Researcher: A phenylalanine sits among the helix residues of this site on our target, a bacterial MaoC family dehydratase.

The target sequence is: MVEFDRSVLGKESAPVTYEVEKGAIRKFAEAIGDPNPIYYDEEAAKKAGLKGIIAPPTFFCTFLPRELPDLKMEFGRVRLNGGNEYEYFHPIHPGDRITVTAKYTDVTEKTGRTGKMVFIITEVTYTNQEGTVVAKARNTGIRRE

The starting 63-residue minibinder is: MSEEDIENFAAAAVKQMKDNGYREISDSQVQALYEFFEEKGFEVSYETLKKELEELMKELLKQ

Structure prediction before any mutation:
């Protein structure tokens, strides 16, 4: 078994809070080329059944968590990004305040054709000013020699 | 911003751009995203951001 500091599993990063700004939503939506009026126009958003302008789901990628506690894992000269998966529970609007925390939830070792691989799962939680979890992300990190 | 942060962002953003009909990443799109992160107080390399976005678009179009 690869050695690491197991006491950091489940330990949350220090929280950080971002304000959702209308101008930031507009700039982001324009940059990714999404013309959907719900990102730009309050009346269009309301006509679509929303409370107002929302951020596009991809906007959550811009809410970066603070640094996680060190796993102290020396194994894994090669570090690969195994991907990011999102669950969206509620839209977010201009004026919302989003608090981001992250934690390591799992470390799994597997041996394959090319040797030992370690999978490190990070869970990121996005919580609004009312204490509601609006989204979660799960990142998979991969380490090998 | 770490290299991993940029990669995660690029994966989501490029997929959305492709779904919106883009086949390449323009310099103006890279500049707009660079300025977005800079205004939020993140340090990001323009060249790294550009490289990641362009490489991922090429990868997605091969599929």
């Amino acid at each position: 078994m690869v050695e690491f500091d197991r006491s950091v599993l489940g330990k949350e990063s220090a929280p950080v809070t971002y304000e959702v700004e209308k101008g930031a939503i507009r700039k982001f939506a324009e940059a990714i080329g999404d013309p959907n009026p719900i990102y730009y126009d309050e009346e269009a958003a309301k006509k679509a059944g929303l409370k107002g302008i929302i951020a596009p789901p991809t906007f959550f990628c811009t809410f970066l968590p603070r640094e996680l506690p060190d796993l102290k894992m020396e194994f894994g000269r090669v570090r690969l990004n195994g991907g990011n998966e999102y669950e969206y529970f509620h839209p977010i609007h201009p004026g919302d305040r989003i608090t981001v925390t992250a934690k390591y939830t799992d470390v799994t070792e597997k041996t394959g054709r090319t040797g030992k691989m370690v999978f490190i799962i990070t869970e990121v939680t996005y919580t609004n000013q009312e204490g509601t979890v609006v989204a979660k992300a799960r990142n998979t990190g991969i380490r090998r020699e | 911003m770490s290299e991993e942060d940029i990669e995660n962002f690029a994966a989501a953003a490029v997929k959305q751009m492709k779904d919106n009909g883009y086949r390449e990443i323009s310099d103006s799109q890279v500049q707009a995203l660079y300025e977005f992160f800079e205004e939020k107080g993140f340090e990001v390399s323009y060249e790294t951001l550009k490289k990641e976005l362009e490489e991922l678009m090429k990868e997605l179009l091969k599929q």

How do they meet?

Modeller: Every structure and outcome here is computed, with no binding measurements behind it. The binder's first two helices cover the target's Phe28 and nearby Ala31, Ile32 and Leu64. Binder Asn8 hydrogen-bonds to Asn81 on a target strand.

Researcher: The first round is N8Y+A10T. Which way does binding move?

Modeller: Sharply downward, in the prediction. In helix 1, binder Asn8 originally meets target Asn81 and Asn84, while binder Ala10 has no lasting contact. The variant cannot be placed reliably, so its contacts offer no explanation.

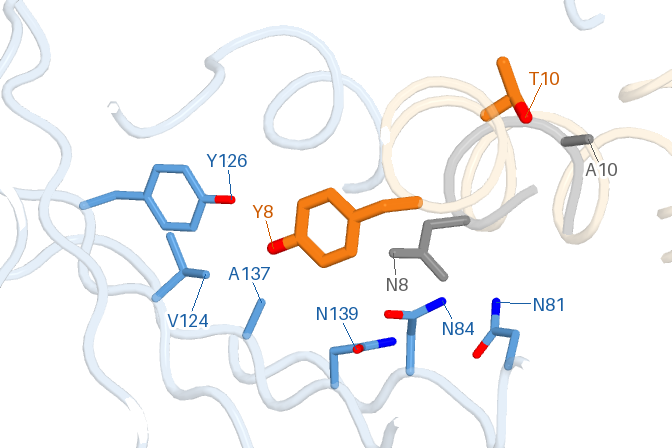
N8Y+A10T near target Asn81, Asn84 and Asn139, with old side chains gray, new ones orange and target residues blue. The close-ups each come from a single predicted structure, whose polar contacts are dashed; the text counts only contacts that most of the models share.

Researcher: Is A32S+E38Q an improvement or a regression over the running best?

Modeller: A predicted regression. In helix 2, binder Ala32 rests against target Ala31, and binder Glu38 makes no consistent contact. This variant's placement is also uncertain, and neither change can be singled out.

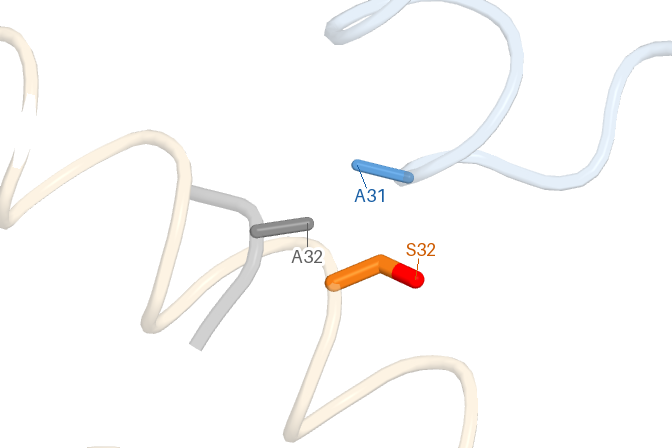
A32S beside target Ala31.

Researcher: Would you expect E4D+A13P to bind less well?

Modeller: No, much better binding is expected, and it becomes the running best. In helix 1, binder Ala13 only grazes target Ile32, whereas proline sits against target Phe28 and Cys61. Binder position 4 shifts from brushing target Asn81 and Asn139 to brushing Arg79. Proline usually strains a helix, but its compact ring may fill a hydrophobic gap here. Since the changes arrive together, the credit stays with the pair.

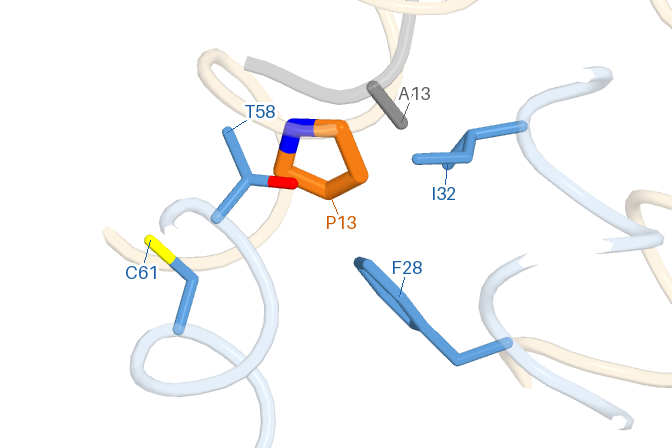
A13P among target Phe28, Ile32, Thr58 and Cys61.

Researcher: Is N8Y alone beneficial, detrimental or neutral?

Modeller: Strongly detrimental, as modelled. The tyrosine lies against target Asn84, Val124 and Asn139 but gives up the hydrogen bond to target Asn81. I infer that this polar patch suits a small amide better than a bulky ring.

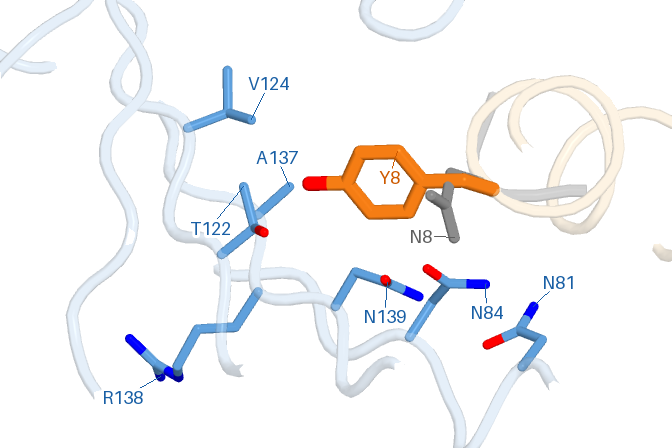
N8Y with target Asn81, Asn84, Val124 and Asn139.

Researcher: What happens to binding with F37M+K40Y?

Modeller: It is predicted to get much weaker. In helix 2, binder Phe37 touches target Leu64, and methionine loses that contact. Tyrosine at binder position 40 still meets target Tyr18 and Leu64, but lacks lysine's hydrogen bond to the target's Thr62 backbone. Binder Glu39 also ends up near the like-charged target Glu21. Any of these could contribute.

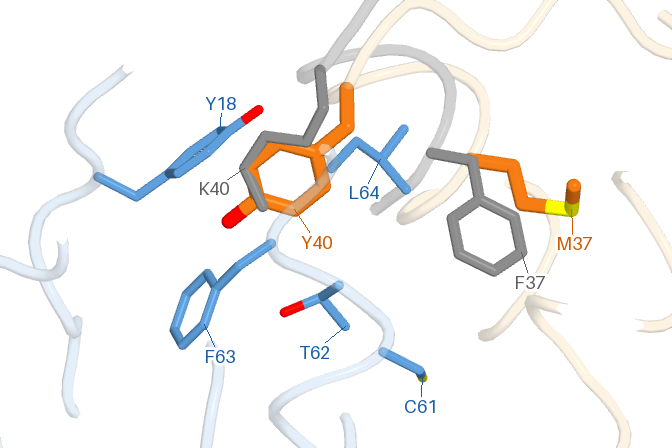
F37M+K40Y near target Tyr18, Thr62 and Leu64.

Researcher: In which direction does Y22H take binding?

Modeller: Predicted binding deteriorates greatly. Tyr22, in a binder loop, lies against target Gly33, while histidine only skims that glycine and Ile32. Glycine leaves the backbone exposed, and the larger ring probably covers it better.

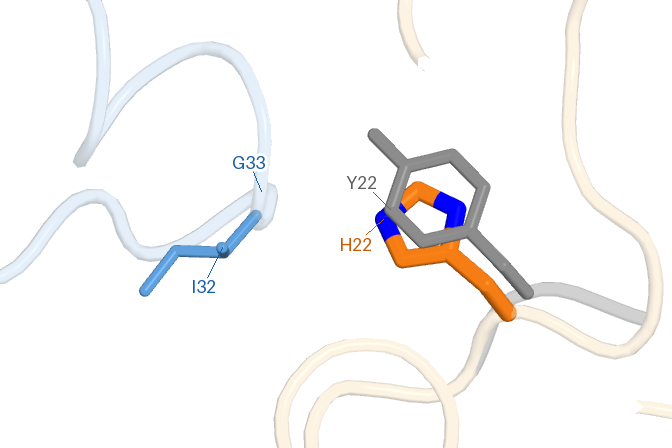
Y22H beside target Ile32 and Gly33.

Researcher: Is F36L a step forward or back?

Modeller: A predicted step forward, and it joins the running best. In helix 2, leucine keeps phenylalanine's contacts with target Ala24, Lys27, Phe28 and Thr62, losing Phe59. Meanwhile, binder Gln16, Met17 and Leu33 gain packing against target Thr58, Ala31 and Phe28, respectively. A smaller hydrophobic side chain may let both helices settle more closely.

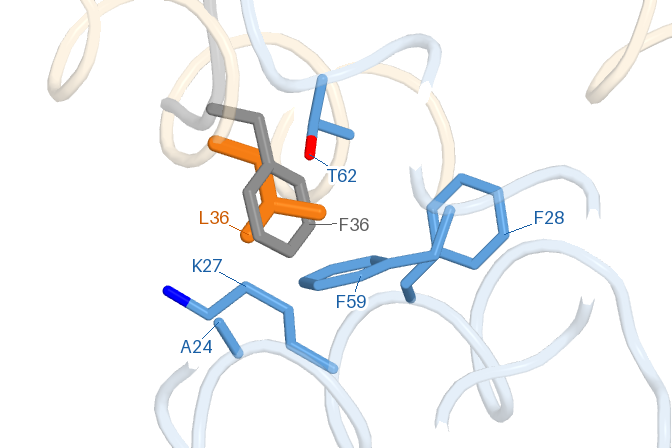
F36L among target Ala24, Lys27, Phe28, Phe59 and Thr62.

Researcher: Should we anticipate weaker binding from M17Y+A32S?

Modeller: Yes, far weaker binding is predicted. Binder Met17, in helix 1, covers target Ala31 and Ile32, while tyrosine shifts toward Ile32 and Gly33. Binder position 32 touches target Lys27 either way. Farther off, binder Asn8 and Ala12 lose their contacts with target Tyr86, which suggests that the pair disturbs how helix 1 sits.

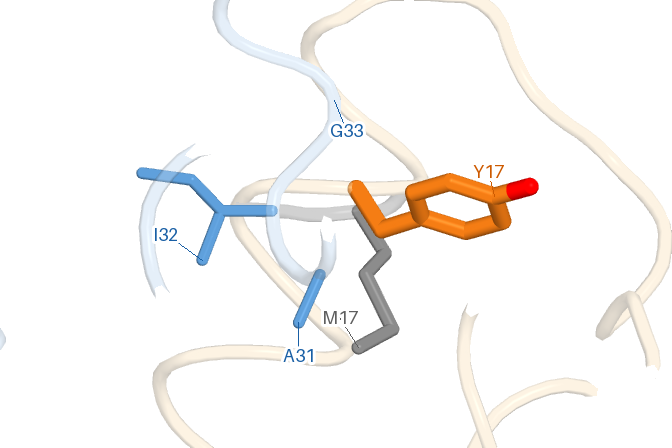
M17Y beside target Ala31, Ile32 and Gly33.

Researcher: How would you label P13V+M17Y?

Modeller: Highly detrimental, by the prediction. Valine keeps proline's contact with target Phe28 but not Cys61. Tyrosine retains methionine's partners and adds a hydrogen bond to the target's Ala31 backbone. However, binder Phe9 leaves target Leu64 and Pro65, and binder Asn8 loses its backbone hydrogen bond to target Tyr86. The losses along helix 1 seem to outweigh the gains.

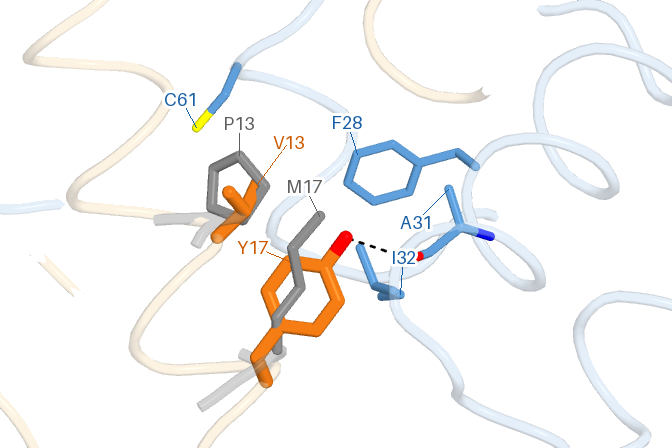
P13V+M17Y with target Phe28, Ala31, Ile32 and Cys61.

Researcher: What if we go with E7K+Q16W?

Modeller: Modelled binding falls steeply. In helix 1, binder position 7 trades packing against target Asn81 for a backbone hydrogen bond to it. Binder Gln16 touches target Ile32 and hydrogen-bonds to Thr58, whereas tryptophan leaves Thr58 and lies across target Ile32, Gly33 and Asp34. The ring may be too large for glutamine's place, though the charge reversal could also matter.

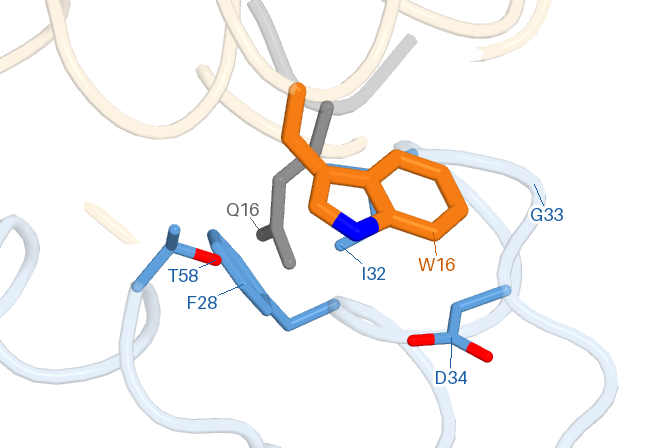
Q16W near target Ile32, Gly33, Asp34 and Thr58.

Researcher: Does M1V+L33V move binding up or down?

Modeller: Far down, in the prediction. The binder's first residue touches target Leu64 either way. In helix 2, binder Leu33 reaches target Phe28, and valine does not. Being shorter and less suited to helices, that valine is the likelier cause, although this round does not isolate it.

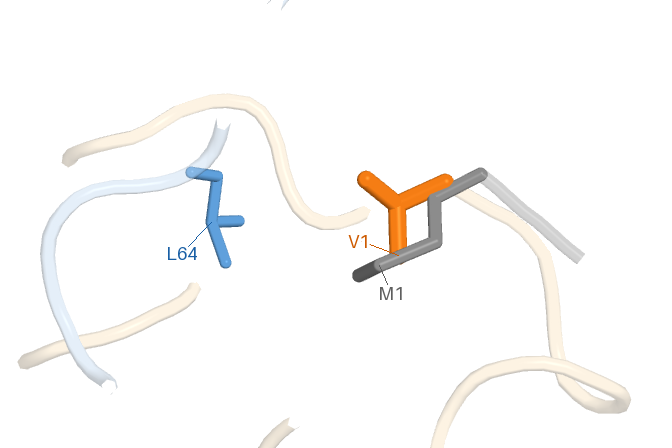
M1V beside target Leu64.

Researcher: Does Q16E improve on the running best or fall behind it?

Modeller: Neither. It is predicted to perform on par and is not carried forward. Glutamate still fits against target Ile32 and Thr58, but loses the hydrogen bond and brings negative charge near target Asp34. Size and shape may count for more here than that bond.

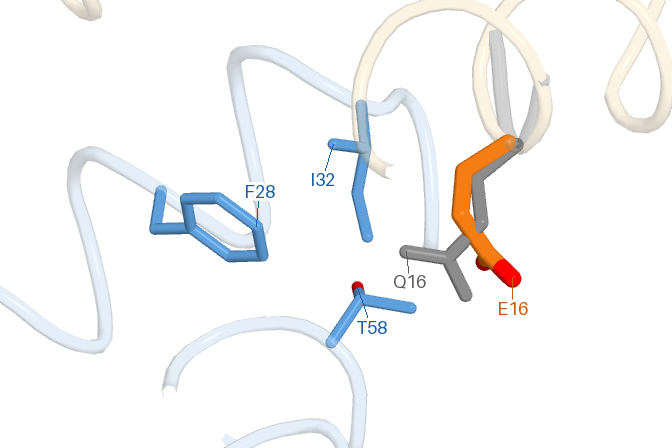
Q16E with target Phe28, Ile32 and Thr58.

Researcher: Would F9W be expected to bind less well?

Modeller: Yes, weaker binding is expected. In helix 1, tryptophan keeps phenylalanine's contacts with target Leu64 and Pro65 and adds Cys61. Binder Asn8 gains a backbone hydrogen bond to target Asn84 but leaves Asn139, and binder Ala12 leaves target Tyr86. The bigger ring may shift the helix against the target's strands.

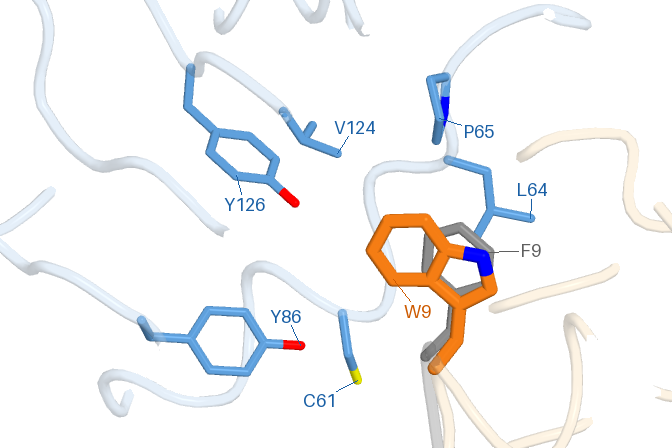
F9W among target Cys61, Leu64, Pro65 and Tyr86.

Researcher: Is M17Y+E38Q helpful, harmful or neutral?

Modeller: Very harmful to predicted binding. The tyrosine exchanges target Ala31 for Gly33, and binder Ala32 and Lys40 lose their packing against target Lys27 and Leu64, respectively. Binder position 38 has no stable contact before or after, so suspicion falls on the tyrosine, without proof.

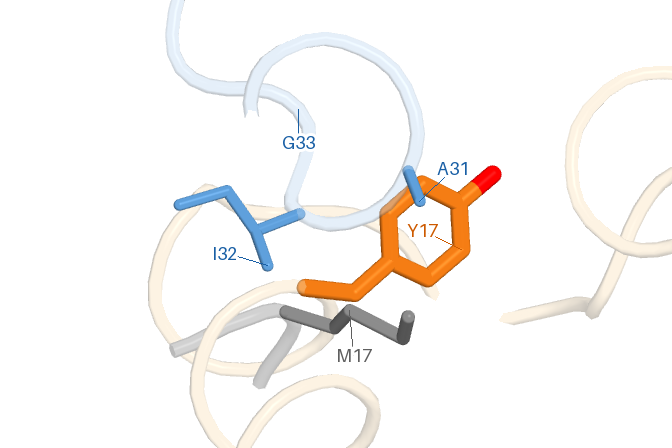
M17Y near target Ala31, Ile32 and Gly33.

Researcher: What becomes of binding with N8Y+M17Y?

Modeller: It is computed to weaken greatly. Binder Tyr8 hydrogen-bonds to target Asn139, but asparagine's bonds to target Asn81 and Tyr86 are gone. Binder Tyr17 keeps methionine's contacts and adds target Gly33. The result agrees with N8Y alone, leaving the share of M17Y unclear.

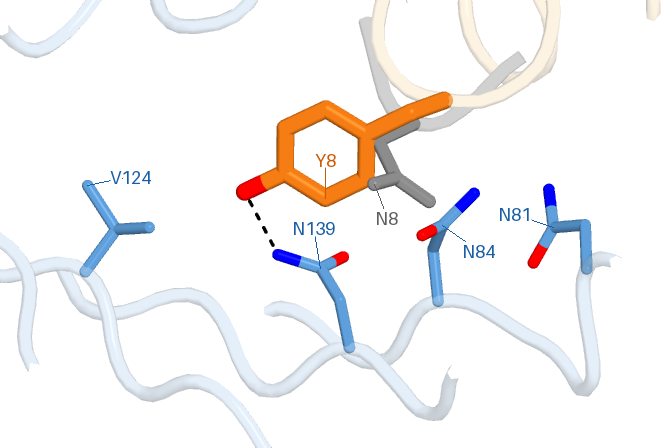
N8Y near target Asn81, Asn84, Val124 and Asn139.

Researcher: Does M57I shift binding in either direction?

Modeller: No real shift is predicted, and the running best stays. Binder position 57 lies in helix 3, where neither side chain engages the target consistently. Binder Asn8 loses its backbone hydrogen bond to target Tyr86, while binder Glu39 is no longer close to target Glu21. These effects may be small or may cancel.

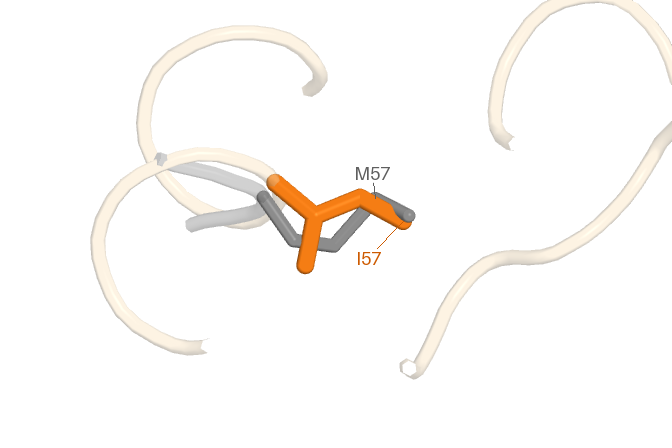
M57I, with no target residue near enough to draw.

Researcher: Which design is best overall?

Modeller: The one carrying E4D+A13P+F36L. It is predicted to bind far better than the start, and its interface is modelled with confidence.

Its sequence is: MSEDDIENFAAAPVKQMKDNGYREISDSQVQALYELFEEKGFEVSYETLKKELEELMKELLKQ

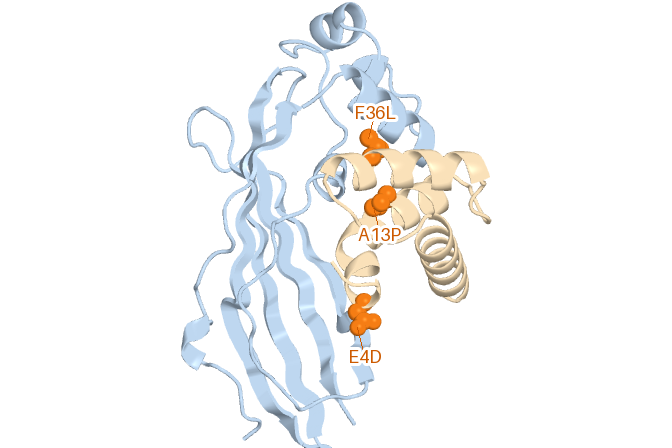
The final complex, with the target pale blue, the binder pale orange and the E4D+A13P+F36L side chains as orange spheres.

Researcher: So what does this target want from a binder?

Modeller: The predictions favor modestly sized hydrophobic side chains around target Phe28, supplied by binder Pro13, Leu33 and Leu36. Nearby, they favor binder Met17 over target Ala31 and Ile32, binder Phe9 and Phe37 against target Leu64, and binder Tyr22 over target Gly33.

On the polar side, they favor a small amide at binder position 8 for target Asn81 and Tyr86, and something glutamine-sized at binder position 16 for target Thr58. Binder Asp4 and Glu35 form salt bridges with target Arg79 and Lys27, respectively, though their separate value is untested.

In the binder, the predictions argue directly against tyrosine at 8, tryptophan at 9 and histidine at 22. Tyrosine at 17, tryptophan at 16, valine at 33 and methionine at 37 also look unfavorable, but only on the evidence of paired changes.